Shaping a minibinder for a halobacterial transcriptional regulator

The target, a transcriptional regulator from Halobacteria: MDDELGDIRYIINSKYREYVILDLSEGISYPTKIKDNHDARLPNISRALTELQERDVVEVVADEHPGKLYALTDYGETLVERMYEEELF

The starting binder: SEEEEEERAEELEREMLRVLRRLLKKLRRKGISEETKEEIRNAMNEIFSLVMDLNGGEIDAEEARRAFEARRDIYDELLAKQ

The two are predicted to dock like this:
Amino acid sequence: MDDELGDIRYIINSKYREYVILDLSEGISYPTKIKDNHDARLPNISRALTELQERDVVEVVADEHPGKLYALTDYGETLVERMYEEELF
Amino acid sequence: SEEEEEERAEELEREMLRVLRRLLKKLRRKGISEETKEEIRNAMNEIFSLVMDLNGGEIDAEEARRAFEARRDIYDELLAKQ
Repeated sequence: MDDELGDIRYIINSKYREYVILDLSEGISYPTKIKDNHDARLPNISRALTELQERDVVEVVADEHPGKLYALTDYGETLVERMYEEELF
Repeated sequence: SEEEEEERAEELEREMLRVLRRLLKKLRRKGISEETKEEIRNAMNEIFSLVMDLNGGEIDAEEARRAFEARRDIYDELLAKQ
């Protein structure tokens, strides 16, 4: 199976993973900002971030307790570019 | 006014996040020395601490702006490195 396509399906199968990817495609962000942008609950955003981090789609790039700053990895940027090209958003 | 303060805080946060993204792109470039990487990481942590303090109400927009601008030359220097 195409690993990229599998990870794209993983993203689009959860609105919370989609919220995370939409915000990080616009730039660097943090969980509270993402939840506020989408009127979501913090635990759902935090879980989505953890899930995407496990797949190397996002990463923590600064860590100042109590917050963590996230960005797309290079792989995550590749996935997002493909998602836009194939109109999967 | 409170509305003007909130608007200044939002604009400042957007500026700080833009600088954070630029520093990250610089950090990821090949050929960056370990010393420069450490300087970039420290700058990123510093700026993110300001974002958290501003968002959490620990400082207002004027205080955050002063702190951010006090270090602007350092951020600009890091972003200008080859």

Two binder helices cover a site formed by the target's Ile28 and Tyr30, its strand and loop residues from Glu59 to Leu72, and nearby Lys33. All structures and binding effects here are computed and would need testing in the laboratory. Mutations are always in the binder, and each design builds on the running best, initially the starting sequence.

Glu13 hydrogen-bonds to the target's Tyr30 and pairs with its Lys33, while Leu17 touches its Ile28 and Lys33. Does Glu13Gln/Leu17Ile hold the target more firmly? No, far less firmly, the prediction says, and no reliable pose emerges. Either the lost charge or isoleucine's different branching could be responsible.

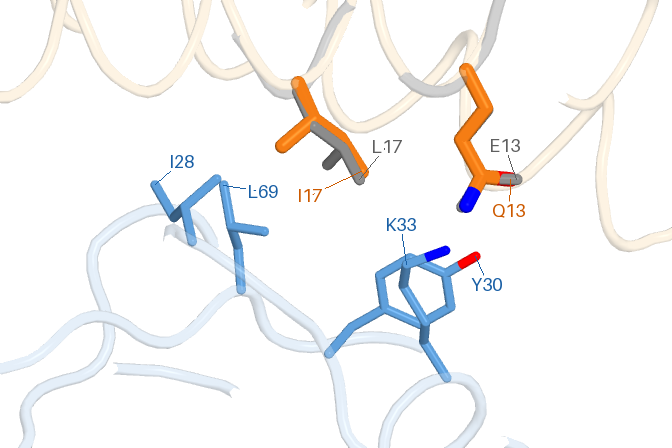
Glu13Gln/Leu17Ile laid onto the earlier pose, with old side chains gray, new ones orange, and target Ile28, Tyr30, Lys33 and Leu69 blue. These views use one predicted model apiece and draw its polar contacts as dashes; the text follows the consensus of the predictions, so the two can differ.

Arg21 hydrogen-bonds to the target's Glu26 backbone, and Asn45 rests against its Glu64. Is binding diminished in Arg21Phe/Asn45Ile? No, predicted binding is about the same, so the running best stays. Phe21 lies against target Gly27 and Ile28, perhaps replacing the hydrogen bond with packing, while Ile45 only grazes Glu64.

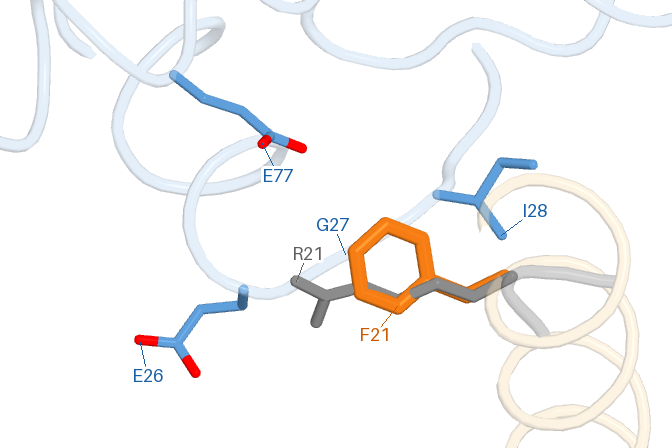
Arg21Phe near target Glu26, Gly27 and Ile28.

Met44 covers the target's Val61, and Val51 meets its Tyr30. Does Met44Gln/Val51Thr gain or lose affinity? It loses a great deal of predicted affinity, with no dependable pose. Both mutations put polar groups against hydrophobic surface, probably an unfavorable exchange.

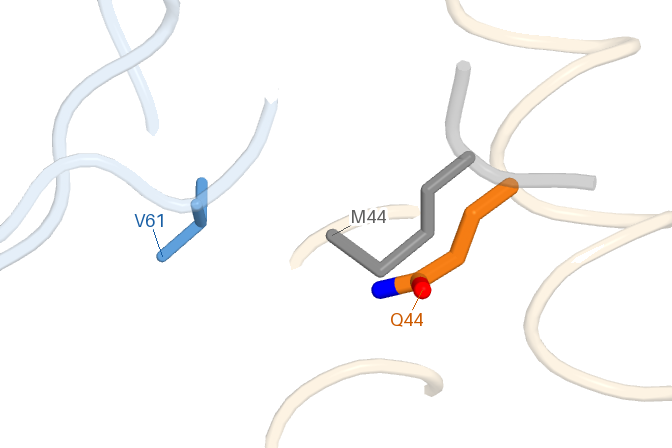
Met44Gln beside target Val61.

Phe48 nestles among the target's Tyr30, Ala62, Glu64, Gly67, Lys68 and Leu69, and Ser49 touches its Glu64. Should Phe48Glu/Ser49Asn bind worse than the running best? Yes, it is predicted to bind far worse, and its placement is uncertain. Burying a carboxylate near Glu64 in place of a ring is plausibly costly, though Asn49 may contribute.

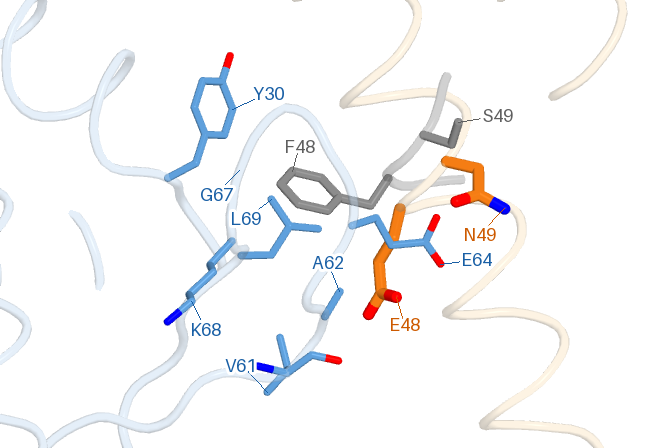
Phe48Glu/Ser49Asn among target Tyr30, Ala62, Glu64 and Leu69.

Asn45 contacts the target's Glu64, and Met52 its Tyr30. Is the target held more firmly by Asn45Ala/Met52Phe? No, modelled binding is much weaker, without a trustworthy pose. Since position 45 accepted isoleucine, suspicion falls on a rigid ring replacing flexible Met52, but the pair cannot be separated.

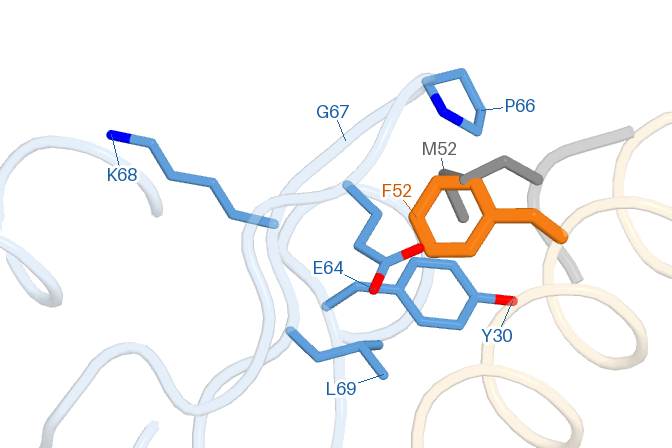
Met52Phe near target Tyr30, Pro66 and Gly67.

Arg14 has no lasting target contact, while Ser49 leans on the target's Glu64. Does Arg14Glu/Ser49Gly diminish binding? No, predicted binding is enhanced, and this becomes the running best. Glu14 also stays clear of the target and Gly49 hardly reaches Glu64, so the contacts do not explain the gain.

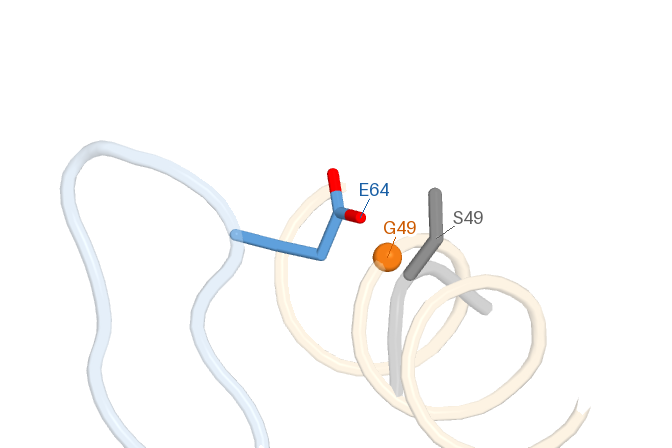
Ser49Gly beside target Glu64.

Asn45 now hydrogen-bonds to the target's Asp63 backbone, and Phe48 still fills its pocket. Does affinity rise or fall with Asn45Pro/Phe48Leu? Computed affinity falls steeply, and no convincing pose is found. Proline may disrupt the second helix, and leucine offers less surface than phenylalanine.

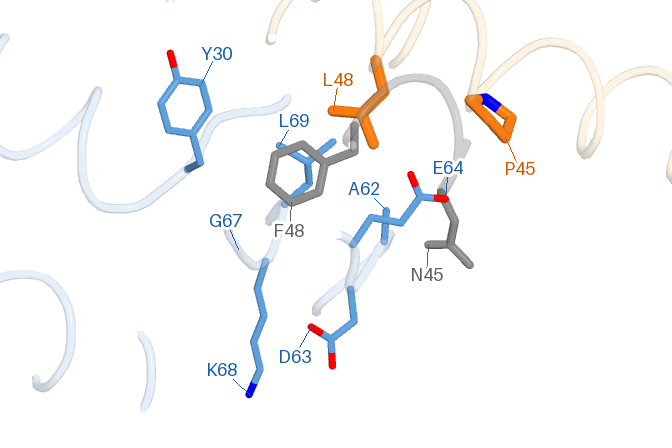
Asn45Pro/Phe48Leu near target Tyr30, Asp63, Glu64 and Leu69.

Leu20 and Phe48 both touch the target's Leu69. Would you expect Leu20Trp/Phe48Ala to bind worse? It is indeed predicted to be far worse, with no settled pose. Alanine presumably empties the pocket, and extra bulk on the other helix appears unable to compensate.

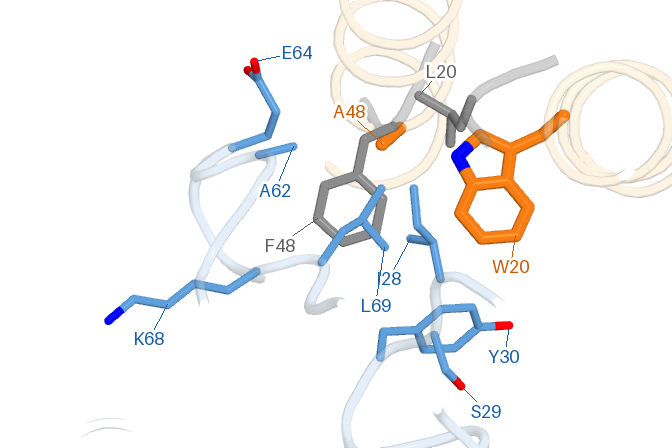
Leu20Trp/Phe48Ala near target Ile28, Tyr30 and Leu69.

Arg21 now only brushes the target's Glu26 and Ile28, while binder Arg28 forms a salt bridge with target Glu59 and a hydrogen bond to the Leu72 backbone. Does Arg21Gln/Arg28Leu grip more firmly? No, the predicted grip is much weaker. Gln21 hydrogen-bonds to the target's Ile28 backbone, but Leu28 makes no lasting contact, and Glu13 loses its bridge to target Lys33. Removing arginine's polar anchor is the likely cost.

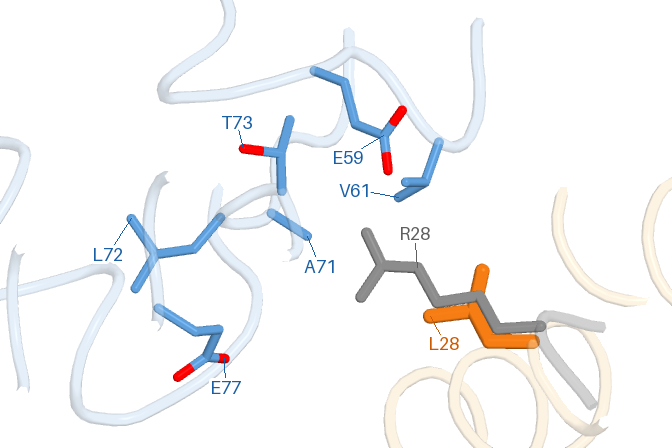
Arg28Leu near target Glu59, Leu72 and Glu77.

Besides that lightly engaged Arg21, the binder has Ile32 in a loop, without steady target contact, and Asn55 hydrogen-bonded to the target's Tyr30. Is binding diminished by Arg21Gln/Ile32Leu/Asn55Lys? No, it is enhanced in the prediction, and all three mutations carry forward. Gln21 again bonds to the target's Ile28 backbone, Leu32 stays out of contact, and Lys55 skims Tyr30. The backbone bond may help, and its presence here further implicates Arg28Leu in the previous loss.

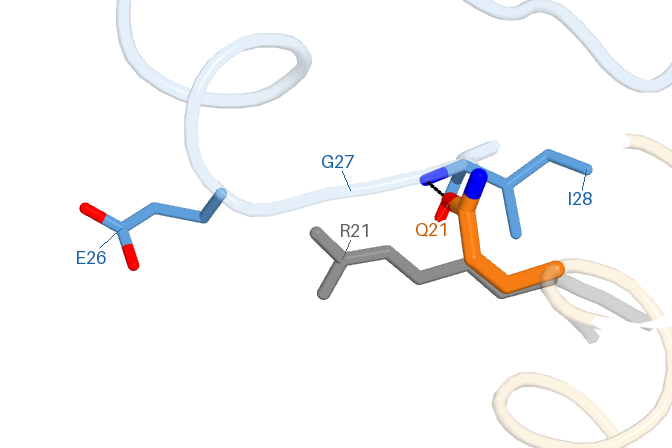
Arg21Gln near target Glu26, Gly27 and Ile28.

Glu13 engages the target's Tyr30 and Lys33, and Leu24 sits on its Val61. Is affinity gained or lost with Glu13Asp/Leu24Met? Neither: predicted affinity is essentially unchanged, and the running best stands. Asp13 keeps the same interactions and Met24 also reaches target Ile28, suggesting room for chemically similar side chains.

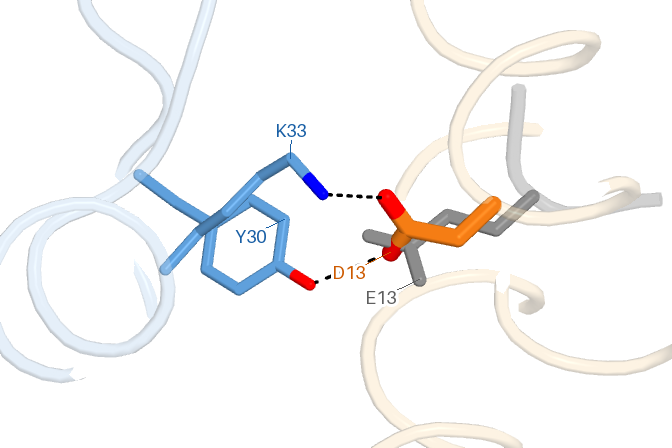
Glu13Asp beside target Tyr30 and Lys33.

Met44 lies on the target's Val61, whereas Glu6 and Leu50 have no steady target partners. Should Glu6Arg/Met44Arg/Leu50Val bind worse? Yes, far worse by computation, and no reliable pose results. As with glutamine, a polar group at 44 probably suits Val61 poorly, though the other mutations could affect the fold.

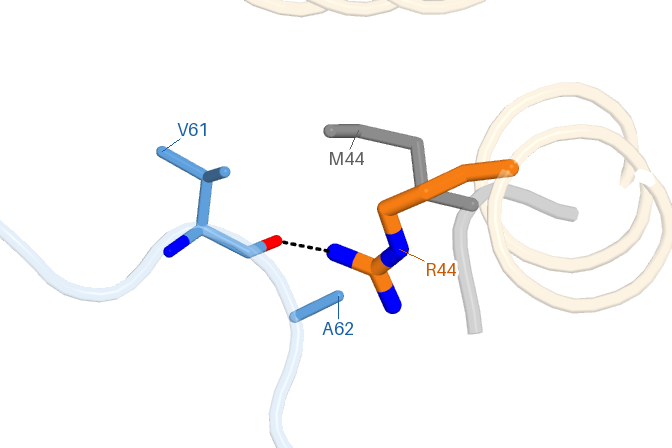
Met44Arg near target Val61 and Ala62.

Phe48 occupies the pocket, and both it and Met52 touch the target's Tyr30. Does Phe48Val/Met52Ala leave the target more firmly bound? No, much less firmly in the model. Val48 retains only target Ala62 and Glu64, Ala52 meets Glu64, and Leu20 and Met44 lose their hydrophobic partners. The smaller side chains seem to loosen the whole core.

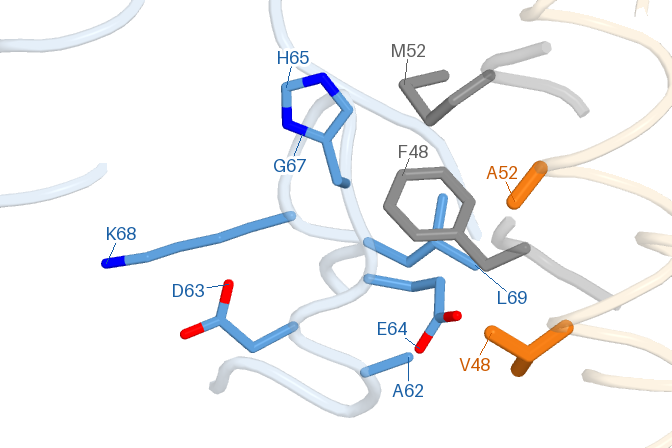
Phe48Val/Met52Ala near target Ala62, Glu64 and Leu69.

Glu13 and Phe48 share the target's Tyr30 as a partner. Does binding diminish with Glu13Asp/Phe48Tyr? Yes, predicted binding drops sharply. Asp13 keeps its interactions, but Tyr48 leaves Tyr30 and hydrogen-bonds to the target's His65 and Gly67 backbone, while Leu20 and Met44 lose their packing. Asp13 was tolerated earlier, so the hydroxyl probably shifts the ring at the core's expense.

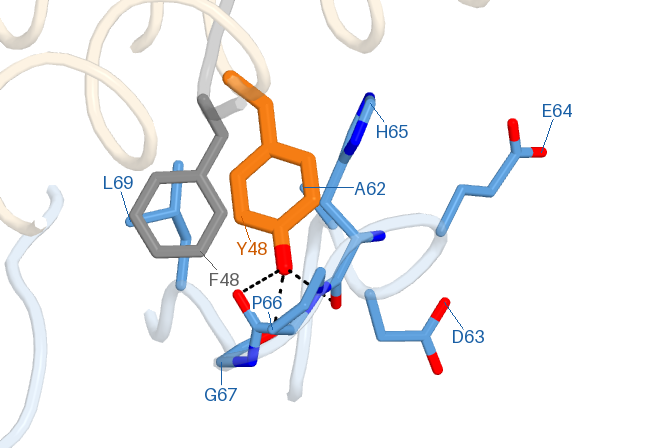
Phe48Tyr near target His65, Gly67 and Leu69.

Leu20 touches the target's Ile28 and Leu69, next to the pocket holding Phe48. Does Leu20Ile/Phe48Trp gain or lose affinity? It gains predicted affinity and becomes the running best. Ile20 keeps both partners, and Trp48 retains the pocket contacts while adding target Asp63 and a hydrogen bond to the Gly67 backbone. Met52 moves from target Tyr30 to Pro66, and Lys55 hydrogen-bonds to Tyr30. The indole plausibly combines filling and bonding, although Ile20 may share the credit.

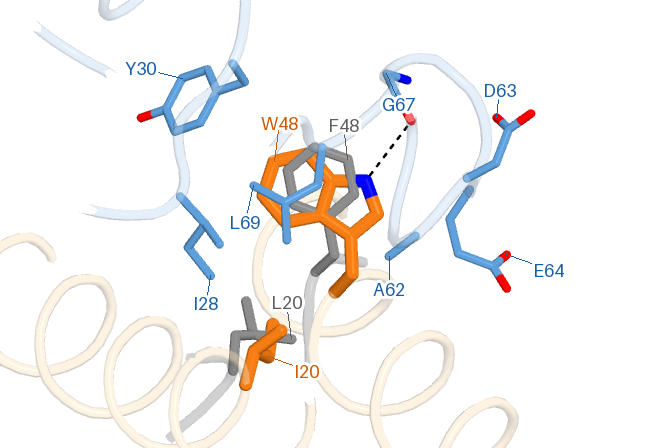
Leu20Ile/Phe48Trp among target Ile28, Tyr30, Gly67 and Leu69.

Leu24 rests on the target's Val61, and Met52 on its Pro66. Should Leu24Phe/Met52Tyr bind worse than the running best? Yes, the prediction is far worse. Phe24 spreads onto target Ile28, Glu59 and Ala71, and Tyr52 onto His65 and Gly67, but Trp48 loses Asp63 and Glu64. The added rings may pry it out of position.

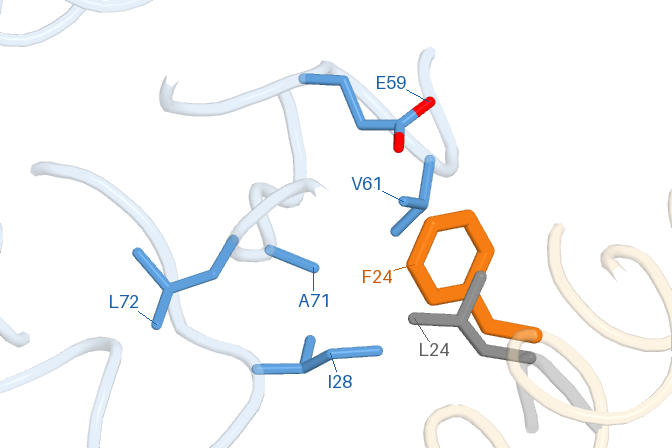
Leu24Phe near target Ile28, Glu59, Val61 and Ala71.

Glu13 hydrogen-bonds to the target's Tyr30, and Leu17 covers its Ile28 and Leu69. Does Glu13Phe/Leu17Glu bind more firmly? No, computed binding is far weaker. Phe13 touches Tyr30 without the hydrogen bond, and Glu17 trades its packing for a salt bridge to target Lys33, which apparently cannot repay those losses.

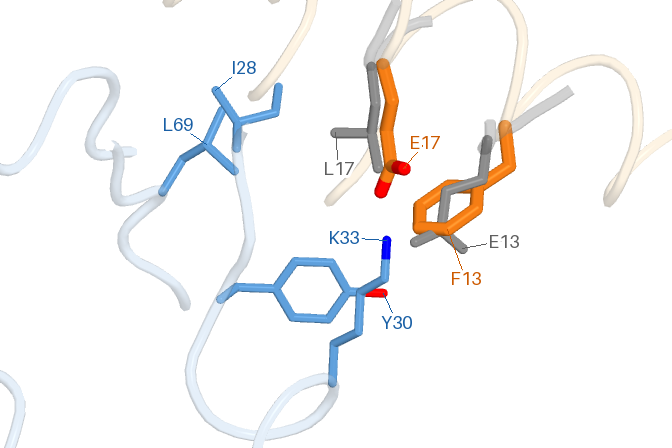
Glu13Phe/Leu17Glu near target Ile28, Tyr30, Lys33 and Leu69.

Met44 meets the target's Val61, Gly49 grazes its Glu64, and Lys55 bonds to its Tyr30. Is binding diminished in Met44Ile/Gly49Asn/Lys55Met? Yes, greatly, according to the prediction. Asn49 hydrogen-bonds to Glu64, but Ile44 and Met55 scarcely reach their partners, and Asn45 loses its bond to target Asp63. Hydrophobicity alone seems insufficient at 44, where methionine's reach may matter.

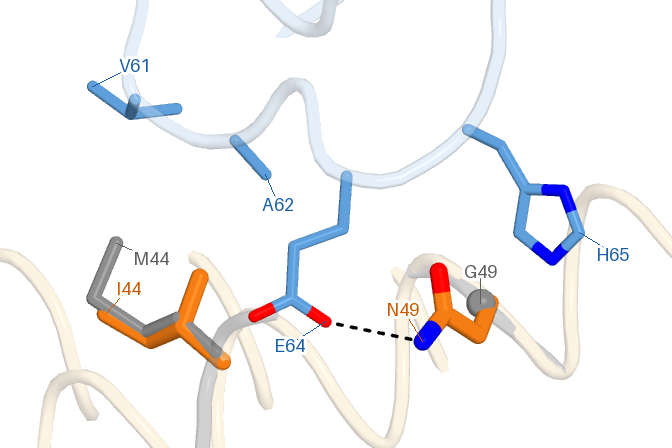
Met44Ile/Gly49Asn near target Val61, Glu64 and His65.

Gln21 bonds to the target's Ile28 backbone, and Gly49 sits lightly by its Glu64. Does restoring the original residues, Gln21Arg/Gly49Ser, gain or lose affinity? It loses predicted affinity. Arg21 touches target Gly27 and Ile28 without that bond, and Ser49 contacts Glu64 while Asn45 no longer does. This suggests that at least one of the two earlier mutations is useful.

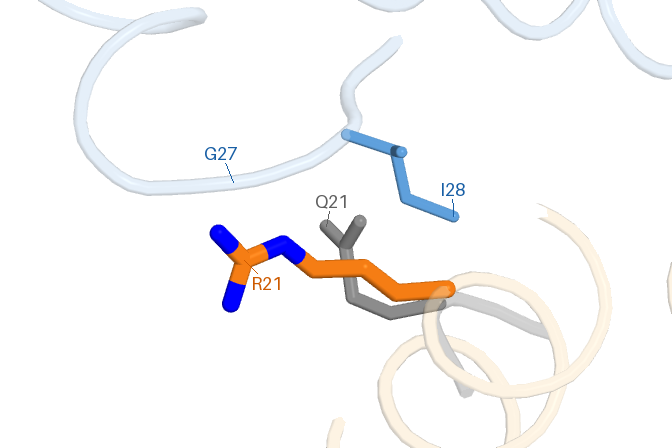
Gln21Arg beside target Gly27 and Ile28.

The best design overall carries Arg14Glu/Leu20Ile/Arg21Gln/Ile32Leu/Phe48Trp/Ser49Gly/Asn55Lys. It has a confidently modelled interface and is predicted to bind far better than the start.

Its sequence: SEEEEEERAEELEEEMLRVIQRLLKKLRRKGLSEETKEEIRNAMNEIWGLVMDLKGGEIDAEEARRAFEARRDIYDELLAKQ

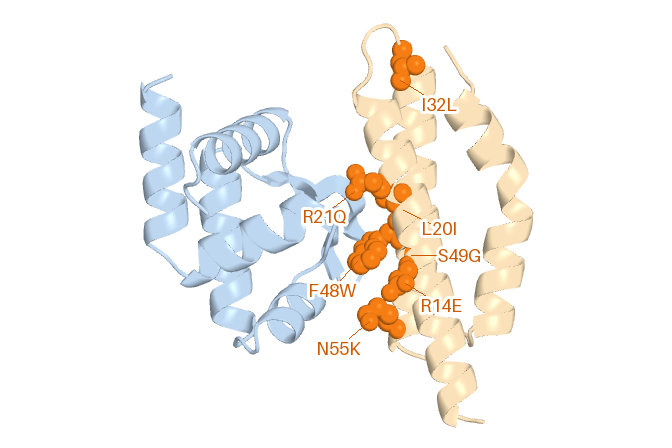
The final complex, with the target pale blue, the binder pale orange, and side chains that differ from the start as orange spheres.

The predictions favor a large aromatic at binder position 48, best of all tryptophan alongside Ile20, lying between the target's Tyr30, Ala62 and Leu69 and bonding to its Gly67 backbone. Around it they favor aliphatic side chains: Leu17 and Ile20 on target Ile28 and Leu69, leucine or methionine at 24 and Met44 on target Val61, and flexible Met52. At the rim they favor an acid at 13 by target Tyr30, Gln21 bonding to the Ile28 backbone, Arg28 pairing with Glu59, and little bulk at 49. Asn45 and Lys55 add hydrogen bonds to target Asp63 and Tyr30.

They disfavor small, acidic or tyrosine replacements at 48, polar residues at 17 and 44, rings at 24 and 52, and proline within the second helix. Because mutations always came in groups, these preferences are inferences, but together they suggest that a new contact is seldom worth disturbing the hydrophobic core.